Binder mutations at the surface of bacteriophage Gp15

The target is the Gp15 protein of an unclassified Caudoviricetes bacteriophage, or possibly one domain of it. Its binding site spans several helices and adjoining loops that mix hydrophobic and charged side chains. All structures and binding effects described here are computed, and none has been measured.

Target sequence: MNTGLPKTACIGGRCFRIRSDFREILDICAALNDPELTDQDRAEVAVKIFYPDWDQITDMATAVKFMLWFLDGGVDRGDQRQQPKQMDWEQDFPMIIAPINRVAGRDVRALPYMHWWTFIGYYMEIGDCTFSTILDIRRKLRKHKKLEKWEREYYEENRELIDFKSAHLTDDEDEFIRQLMTGGVRDG

Starting binder, 67 residues: DDDDDDEGLSLRERLKRRVLRKSSRSSGRSEFFKDVPDDELEELLRQIRIHSEEGAGQAAMNAFFAD

The binder has three helices. The first lies along target residues 27 to 49, the second runs past target Val64 and Leu68 toward Arg77, and the third reaches target Met124. Below, mutated positions belong to the binder and their contact partners to the target. Each mutant is built on the best design so far, initially the starting binder, and compared with it.

Mutant 1 has alanine in place of Arg12, arginine for Glu53, proline for Ala56 and leucine for Phe65. Arg12 forms a salt bridge with Asp27, the backbones of Glu53 and Ala56 bond to the loop from Lys85 to Trp89, and Phe65 grazes Met124. The mutant ranks worse and is dropped. The salt bridge and the backbone bonds at 53 disappear, while Pro56 adds contact with Cys29 and Leu71. The losses may outweigh the gain, but no single cause is isolated.

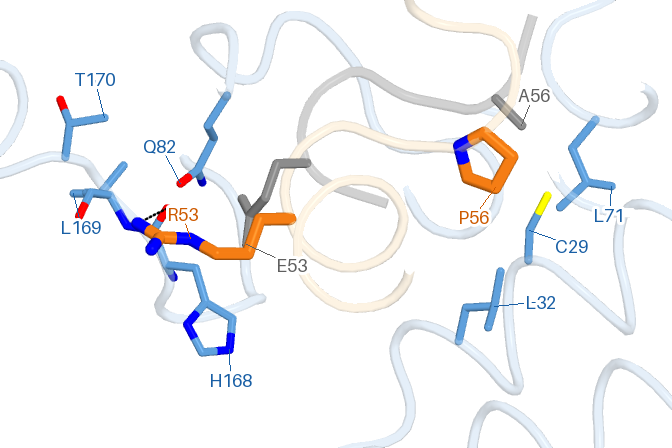
Glu53Arg and Ala56Pro near target Cys29, Leu71 and Gln82, with old side chains gray, new ones orange and target residues blue. In every panel, a dashed line is a polar contact in that particular model; the discussion ignores those that don't recur across predictions.

Mutant 2 has glutamine in place of loop residue Gly55, which only brushes Met87 and Trp89, and isoleucine for Met61, which rests against Tyr123 and Met124. The modelled interaction gets stronger, and both mutations are kept. Gln55 lies along Lys85, Met87 and Asp88 and hydrogen-bonds to Asn33 and the Trp89 backbone. Since Ile61 keeps the same partners, the likelier source of the gain is glutamine filling a polar space that glycine leaves empty.

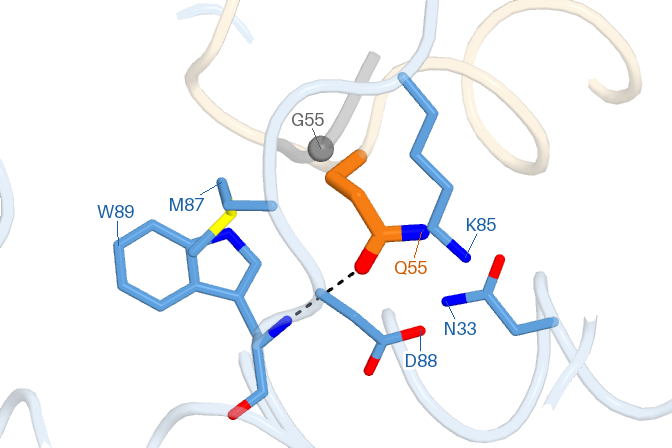
Gly55Gln beside target Asn33, Met87, Asp88 and Trp89.

Mutant 3 puts alanine in place of Arg12, the partner of Asp27, and valine in place of His51, which touches Leu68 and hydrogen-bonds to Asp72. The ranking hardly moves, and neither mutation is adopted. Ala12 makes little contact, while Val51 meets Leu68 and Arg77. Either the lost polar bonds matter little or the two changes offset each other.

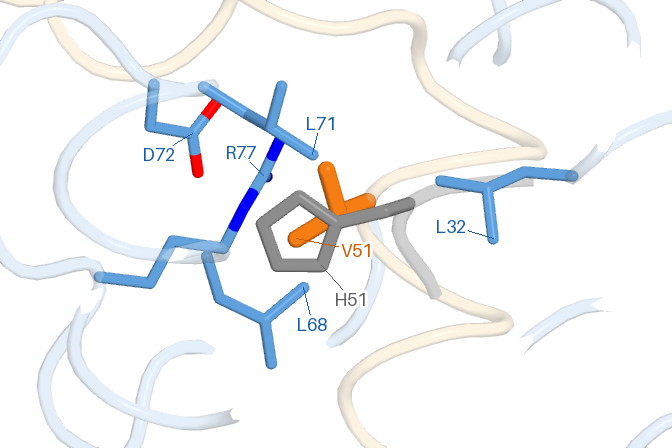
His51Val among target Leu68, Asp72 and Arg77.

Mutant 4 combines isoleucine in place of Leu15, valine for His51, arginine for Glu53 and methionine for Gln58. The old residues touch, respectively, Val45 and Lys48, Leu68 and Asp72, Gln82, and Met87. It is predicted to bind better and becomes the best design so far. Ile15 adds Ile49, Val51 sits against Leu68 and Arg77, and Met58 adds Gln86, whereas Arg53 only skims the target. Improved nonpolar packing is a plausible reason, though the credit cannot be divided.

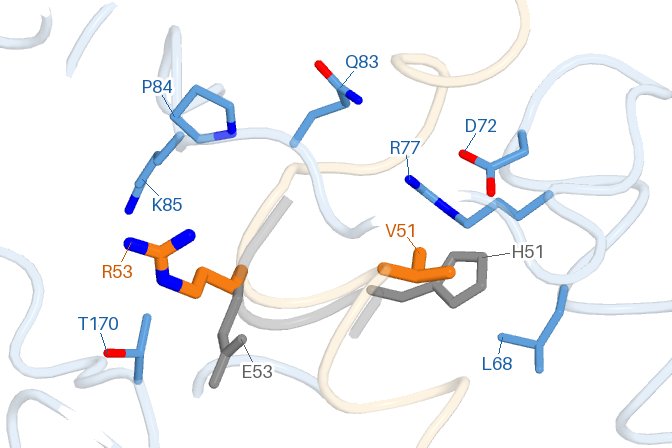
His51Val and Glu53Arg with target Leu68, Arg77, Gln83 and Lys85.

Mutant 5 has alanine in place of Arg18, which has no lasting contact, and proline for Ala56, which touches Leu71 and bonds through its backbone to Trp89. Predicted binding is essentially unchanged, so the mutations are left out. Pro56 preserves both interactions and adds Cys29, suggesting that the loop accommodates the ring without profiting from it.

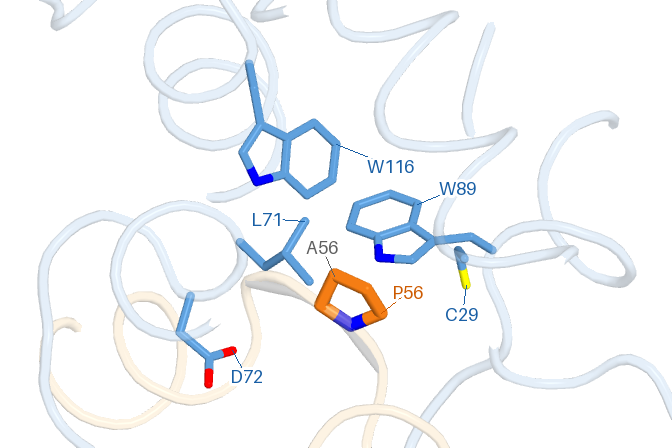
Ala56Pro near target Cys29, Leu71 and Trp89.

Mutant 6 carries methionine in place of Leu11, isoleucine for Val51, arginine for Ser52 and valine for Ala59. Leu11 touches Arg19, Val51 meets Leu68 and Arg77, Ser52 hydrogen-bonds to Leu32 and Asn33, and Ala59 faces Asp72, Val75 and Arg77. It ranks about level and is not retained. The hydrophobic replacements keep most of their partners, and Arg52 trades hydrogen bonds for packing near the like-charged Arg42. These positions appear to have some latitude.

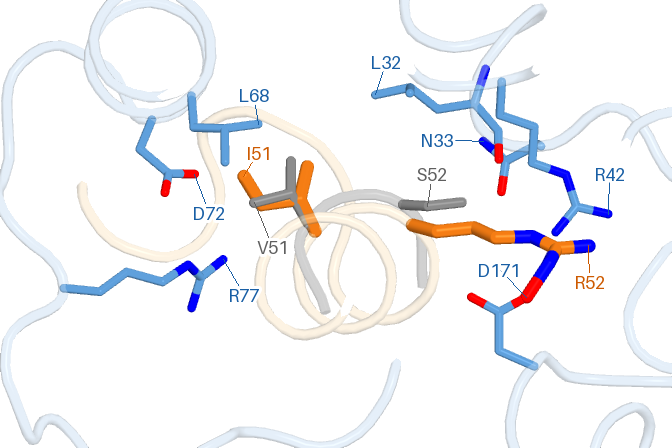
Ser52Arg and Val51Ile near target Leu32, Asn33, Arg42 and Leu68.

Mutant 7 has asparagine in place of Phe32, tryptophan for Phe33, serine for Glu54 and valine for Gly57. The phenylalanines cover a patch including Ala43, Val47, Trp54 and Met60, Glu54 pairs with Arg77, and the Gly57 backbone bonds to Leu71 and Asp72. The modelled interaction gets far weaker, and the mutant is discarded. Trp33 stays on the patch, but Asn32 gives up most of its packing, Ser54 loses the salt bridge and Val57 loses steady contact. Any of these losses could contribute.

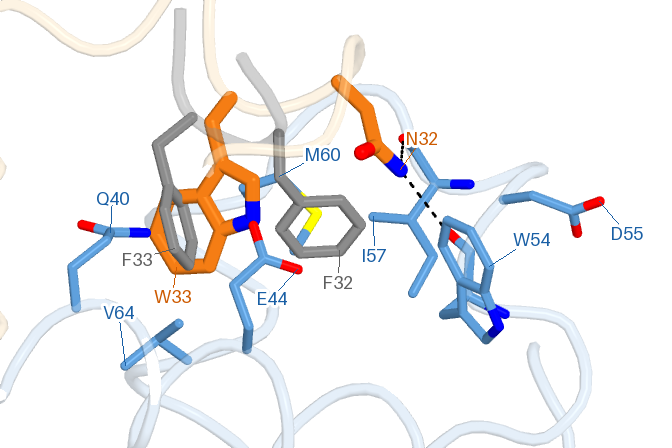
Phe33Trp and Phe32Asn with target Glu44, Trp54, Met60 and Val64.

Mutant 8 places tryptophan at Ile15, methionine at Phe33, asparagine at Arg53 and arginine at Gly57. Ile15 touches Val45, Lys48 and Ile49, Phe33 covers Ala43, Glu44 and Met60, Arg53 is peripheral, and Gly57 bonds to Leu71 and Asp72. It ranks much worse and is set aside. The binder shifts, Trp15 leaves Val45 and Ile49, Met33 retains only Met60, and Arg57 meets Trp89 without the backbone bonds. The bulk added at 15 and 57 may not fit the original pose.

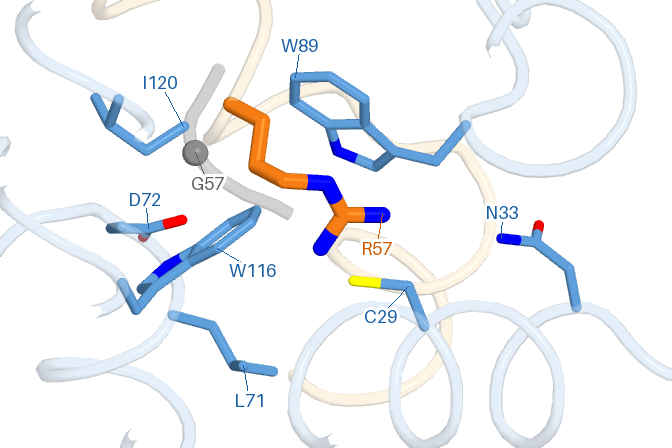
Gly57Arg near target Leu71, Asp72 and Trp89.

Mutant 9 has leucine in place of Phe33, serine for Arg49, lysine for Met58 and leucine for Ala60. Phe33 occupies the Met60 patch, Arg49 pairs with Asp39, Met58 lies on Gln86 and Met87, and Ala60 bonds to the Asp72 backbone. Predicted binding falls sharply, and nothing is kept. Leu33 leaves Ala43 and Glu44, the salt bridge vanishes, Lys58 scarcely reaches the target, and Leu60 moves to Ile120 and Met124. The third helix seems to have been displaced.

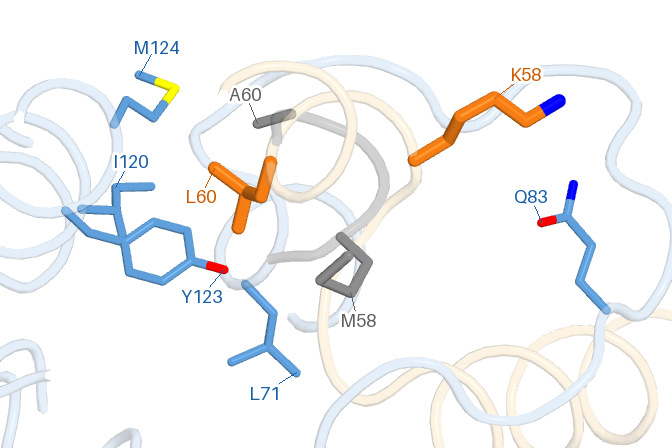
Ala60Leu and Met58Lys near target Gln83, Ile120 and Met124, with the old binder overlaid on the new pose.

Mutant 10 introduces tyrosine in place of Lys16, glutamine for Val19, phenylalanine for Ile50 and asparagine for Ala59. Lys16 pairs with Asp34 and Glu36, Val19 touches Asp41, Glu44 and Val45, Ile50 meets Arg77 and Gln82, and Ala59 faces Asp72, Val75 and Arg77. This design ranks far worse and is rejected. Each new residue makes contacts, several of them hydrogen bonds, but the Lys16 salt bridges and the bond from Gly57 to Asp72 are gone. Lost charge pairing and the burial of polar groups may contribute, although the contacts do not explain so large a drop.

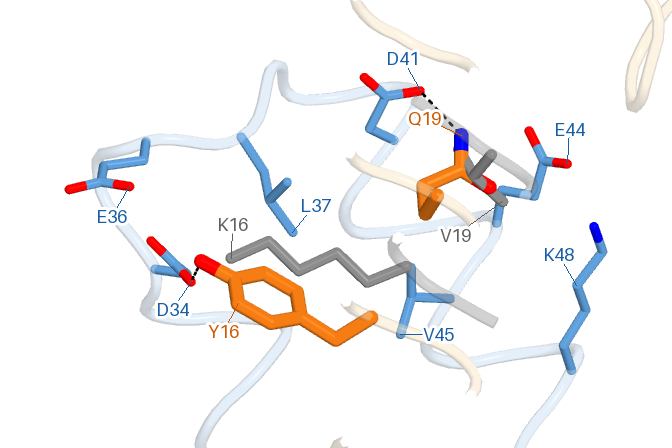
Val19Gln and Lys16Tyr beside target Asp34, Glu36, Asp41 and Val45.

Mutant 11 has serine in place of Lys16, leucine for Phe33, methionine for Ile61 and leucine for Phe64. Lys16 pairs with Asp34 and Glu36, Phe33 covers the Met60 patch, and Ile61 and Phe64 both touch Met124. The modelled interaction gets weaker, so the mutant is dropped. Met61 keeps its partners and Leu64 grazes Met124, but Ser16 forms no salt bridge and Leu33 touches only Gln40. The latter two changes are the likelier causes.

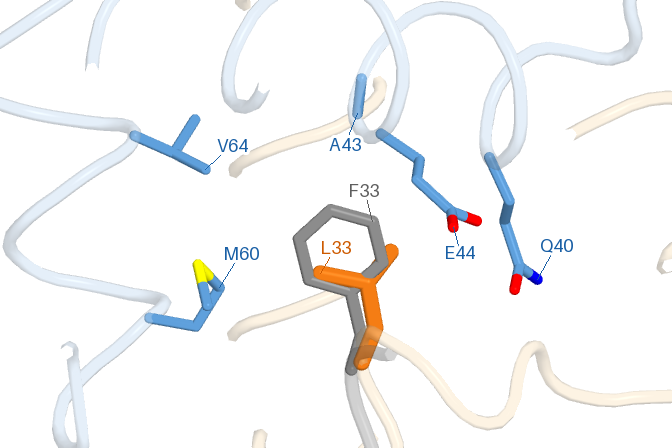
Phe33Leu near target Gln40, Ala43, Glu44 and Met60.

Mutant 12 puts proline in place of Ala56, beside Leu71 and Trp89, and glutamine in place of Asp67, which has no stable partner. No appreciable change is predicted, and neither is adopted. Pro56 again adds Cys29 and Gln67 stays free, supporting the view that proline is simply tolerated here.

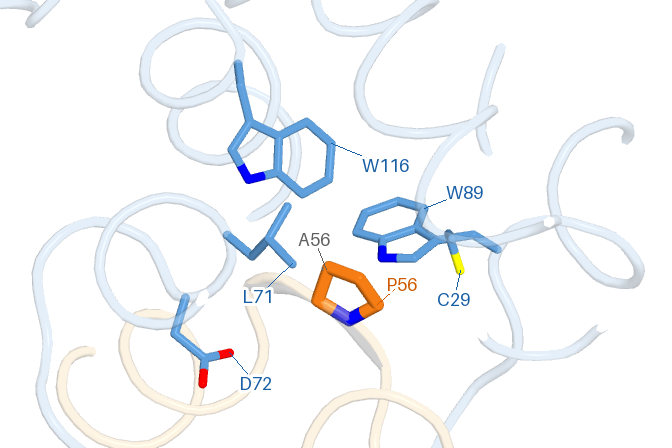
Ala56Pro with target Cys29, Leu71 and Trp89.

Mutant 13 has lysine in place of the lightly engaged Arg53 and asparagine for Gly57, whose backbone bonds to Leu71 and Asp72. It is predicted to bind worse and is discarded. Lys53 remains peripheral, while Asn57 abandons those bonds for Gln86 and Met87, and binder Ile50 and Val51 lose Arg77. As the change at 53 is conservative, the result points to glycine, which probably permits a backbone approach that a side chain obstructs.

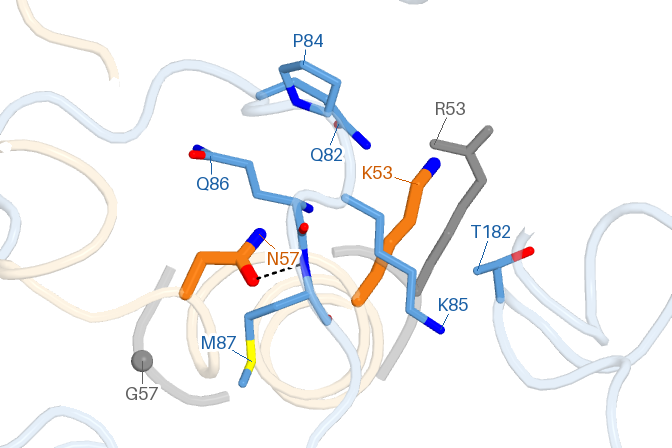
Gly57Asn and Arg53Lys near target Gln82, Lys85, Gln86 and Met87, with the old binder overlaid on the new pose.

Mutant 14 carries serine in place of Asp1, proline for Arg12, glutamate for Gln55 and alanine for Phe64. Asp1 is free, Arg12 pairs with Asp27, Gln55 lies along Met87 to Trp89, and Phe64 touches Met124. The ranking is about the same, and the best design so far stands. Pro12 loses the salt bridge and Ala64 still reaches Met124. Glu55 keeps the glutamine's contacts and pairs with Lys85, a gain perhaps offset by repulsion from Asp88.

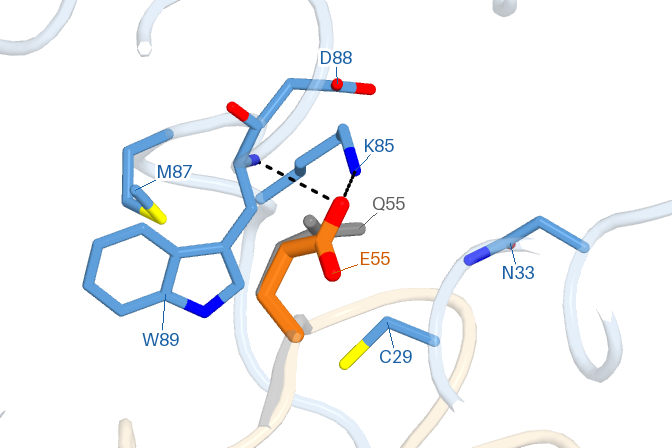
Gln55Glu with target Lys85, Met87, Asp88 and Trp89.

Mutant 15 has alanine in place of Phe64, next to Met124, and glutamine for the unengaged Asp67. The modelled interaction holds steady, and the mutations are not kept. Ala64 maintains the contact, so the aromatic ring appears dispensable.

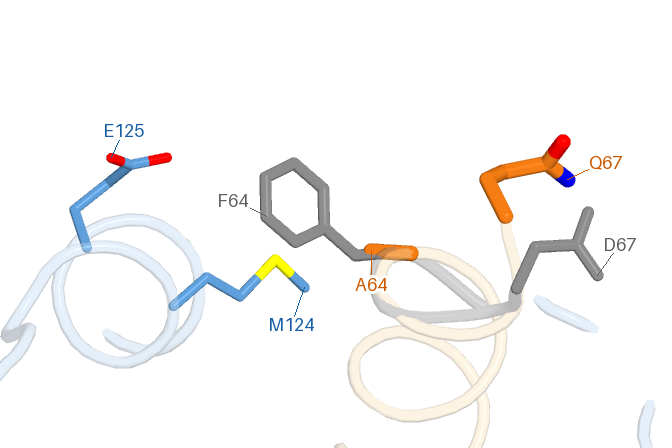
Phe64Ala and Asp67Gln near target Met124 and Glu125.

Mutant 16 has histidine in place of each of Arg12, Ser23 and Glu54, and tyrosine for Gln55. Arg12 pairs with Asp27, Ser23 brushes Asp41, Glu54 pairs with Arg77, and Gln55 follows Met87 to Trp89. It ranks worse and is set aside. His12 and His23 find hydrogen bonds to acidic residues, but both salt bridges go and Tyr55 turns to Leu71. Because other mutants tolerate the loss of Arg12, positions 54 and 55 are the stronger suspects.

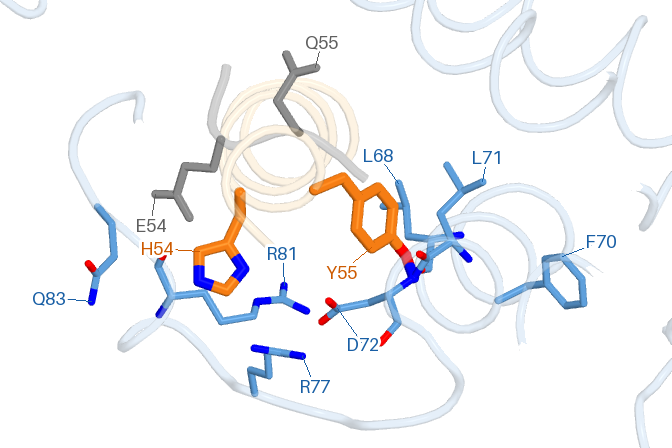
Gln55Tyr and Glu54His near target Leu71, Arg77 and Gln83.

Mutant 17 places arginine at Leu45, phenylalanine at Arg53, serine at Gly57 and glutamine at Ala59. Leu45 touches Asp39 and Gln40, Arg53 is peripheral, Gly57 bonds to Leu71 and Asp72, and Ala59 faces Asp72, Val75 and Arg77. It is predicted to bind much worse and is rejected. Arg45 pairs with Asp39, but Phe53 and Ser57 have no steady partner and Gln59 moves to Met124. The start of the third helix apparently loses its seat.

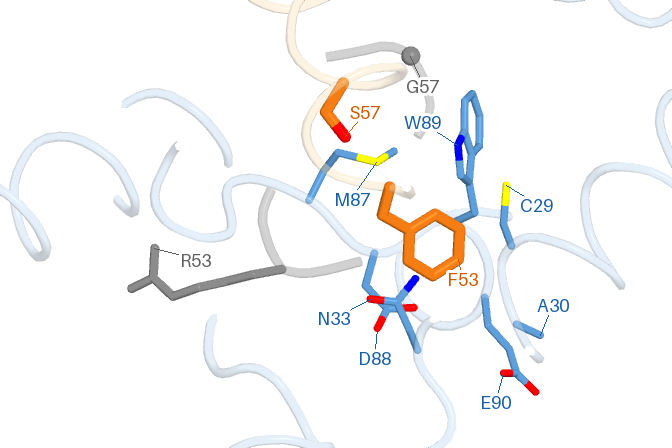
Arg53Phe and Gly57Ser near target Asn33, Met87 and Trp89, with the old binder overlaid on the new pose.

Mutant 18 has methionine in place of Leu41, isoleucine for Gly57, serine for Ala59 and aspartate for Ala60. Leu41 grazes Gln40, while the other three sit against the stretch from Leu71 to Arg77. The modelled interaction weakens, and the mutant is dropped. Met41 changes little, Ile57 touches Asp72 without the backbone bonds, and Ser59 and Asp60 disengage. Crowding at 57 and an acid introduced near Asp72 are plausible causes.

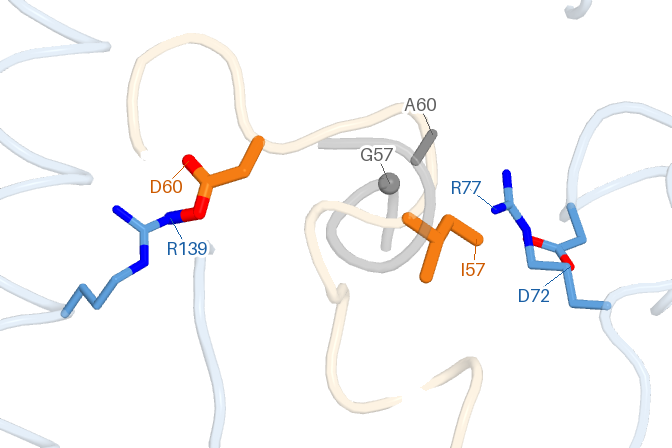
Gly57Ile and Ala60Asp near target Asp72 and Arg77, with the old binder overlaid on the new pose.

The best design overall is mutant 4, which ranks better than the start and has a confidently predicted interface. It carries Ile15, Val51, Arg53, Gln55, Met58 and Ile61.

Final binder: DDDDDDEGLSLRERIKRRVLRKSSRSSGRSEFFKDVPDDELEELLRQIRIVSREQAGMAAINAFFAD

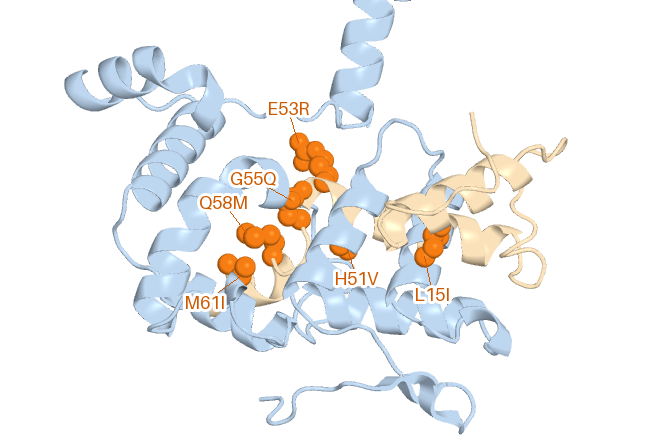
The final complex, with the target pale blue, the binder pale orange and side chains that differ from the start as orange spheres.

The predictions favor a binder that keeps Gly57, with its backbone against target Leu71 and Asp72, and has small nonpolar residues at 59 and 60. They favor phenylalanines at 32 and 33 on the target's Met60 patch, aliphatic side chains at 15 and 51, methionine at 58, and glutamine or glutamate at 55 along target Met87 to Trp89. Binder Lys16, Arg49 and Glu54 are best left paired with target Asp34 and Glu36, Asp39, and Arg77, respectively, whereas Arg12, Ala56, Phe64 and the chain ends appear more forgiving. Changes to avoid are any side chain at 57, replacement of Phe33, polar residues at 59 and loss of those salt bridges, with the caution that each was tested only alongside other mutations.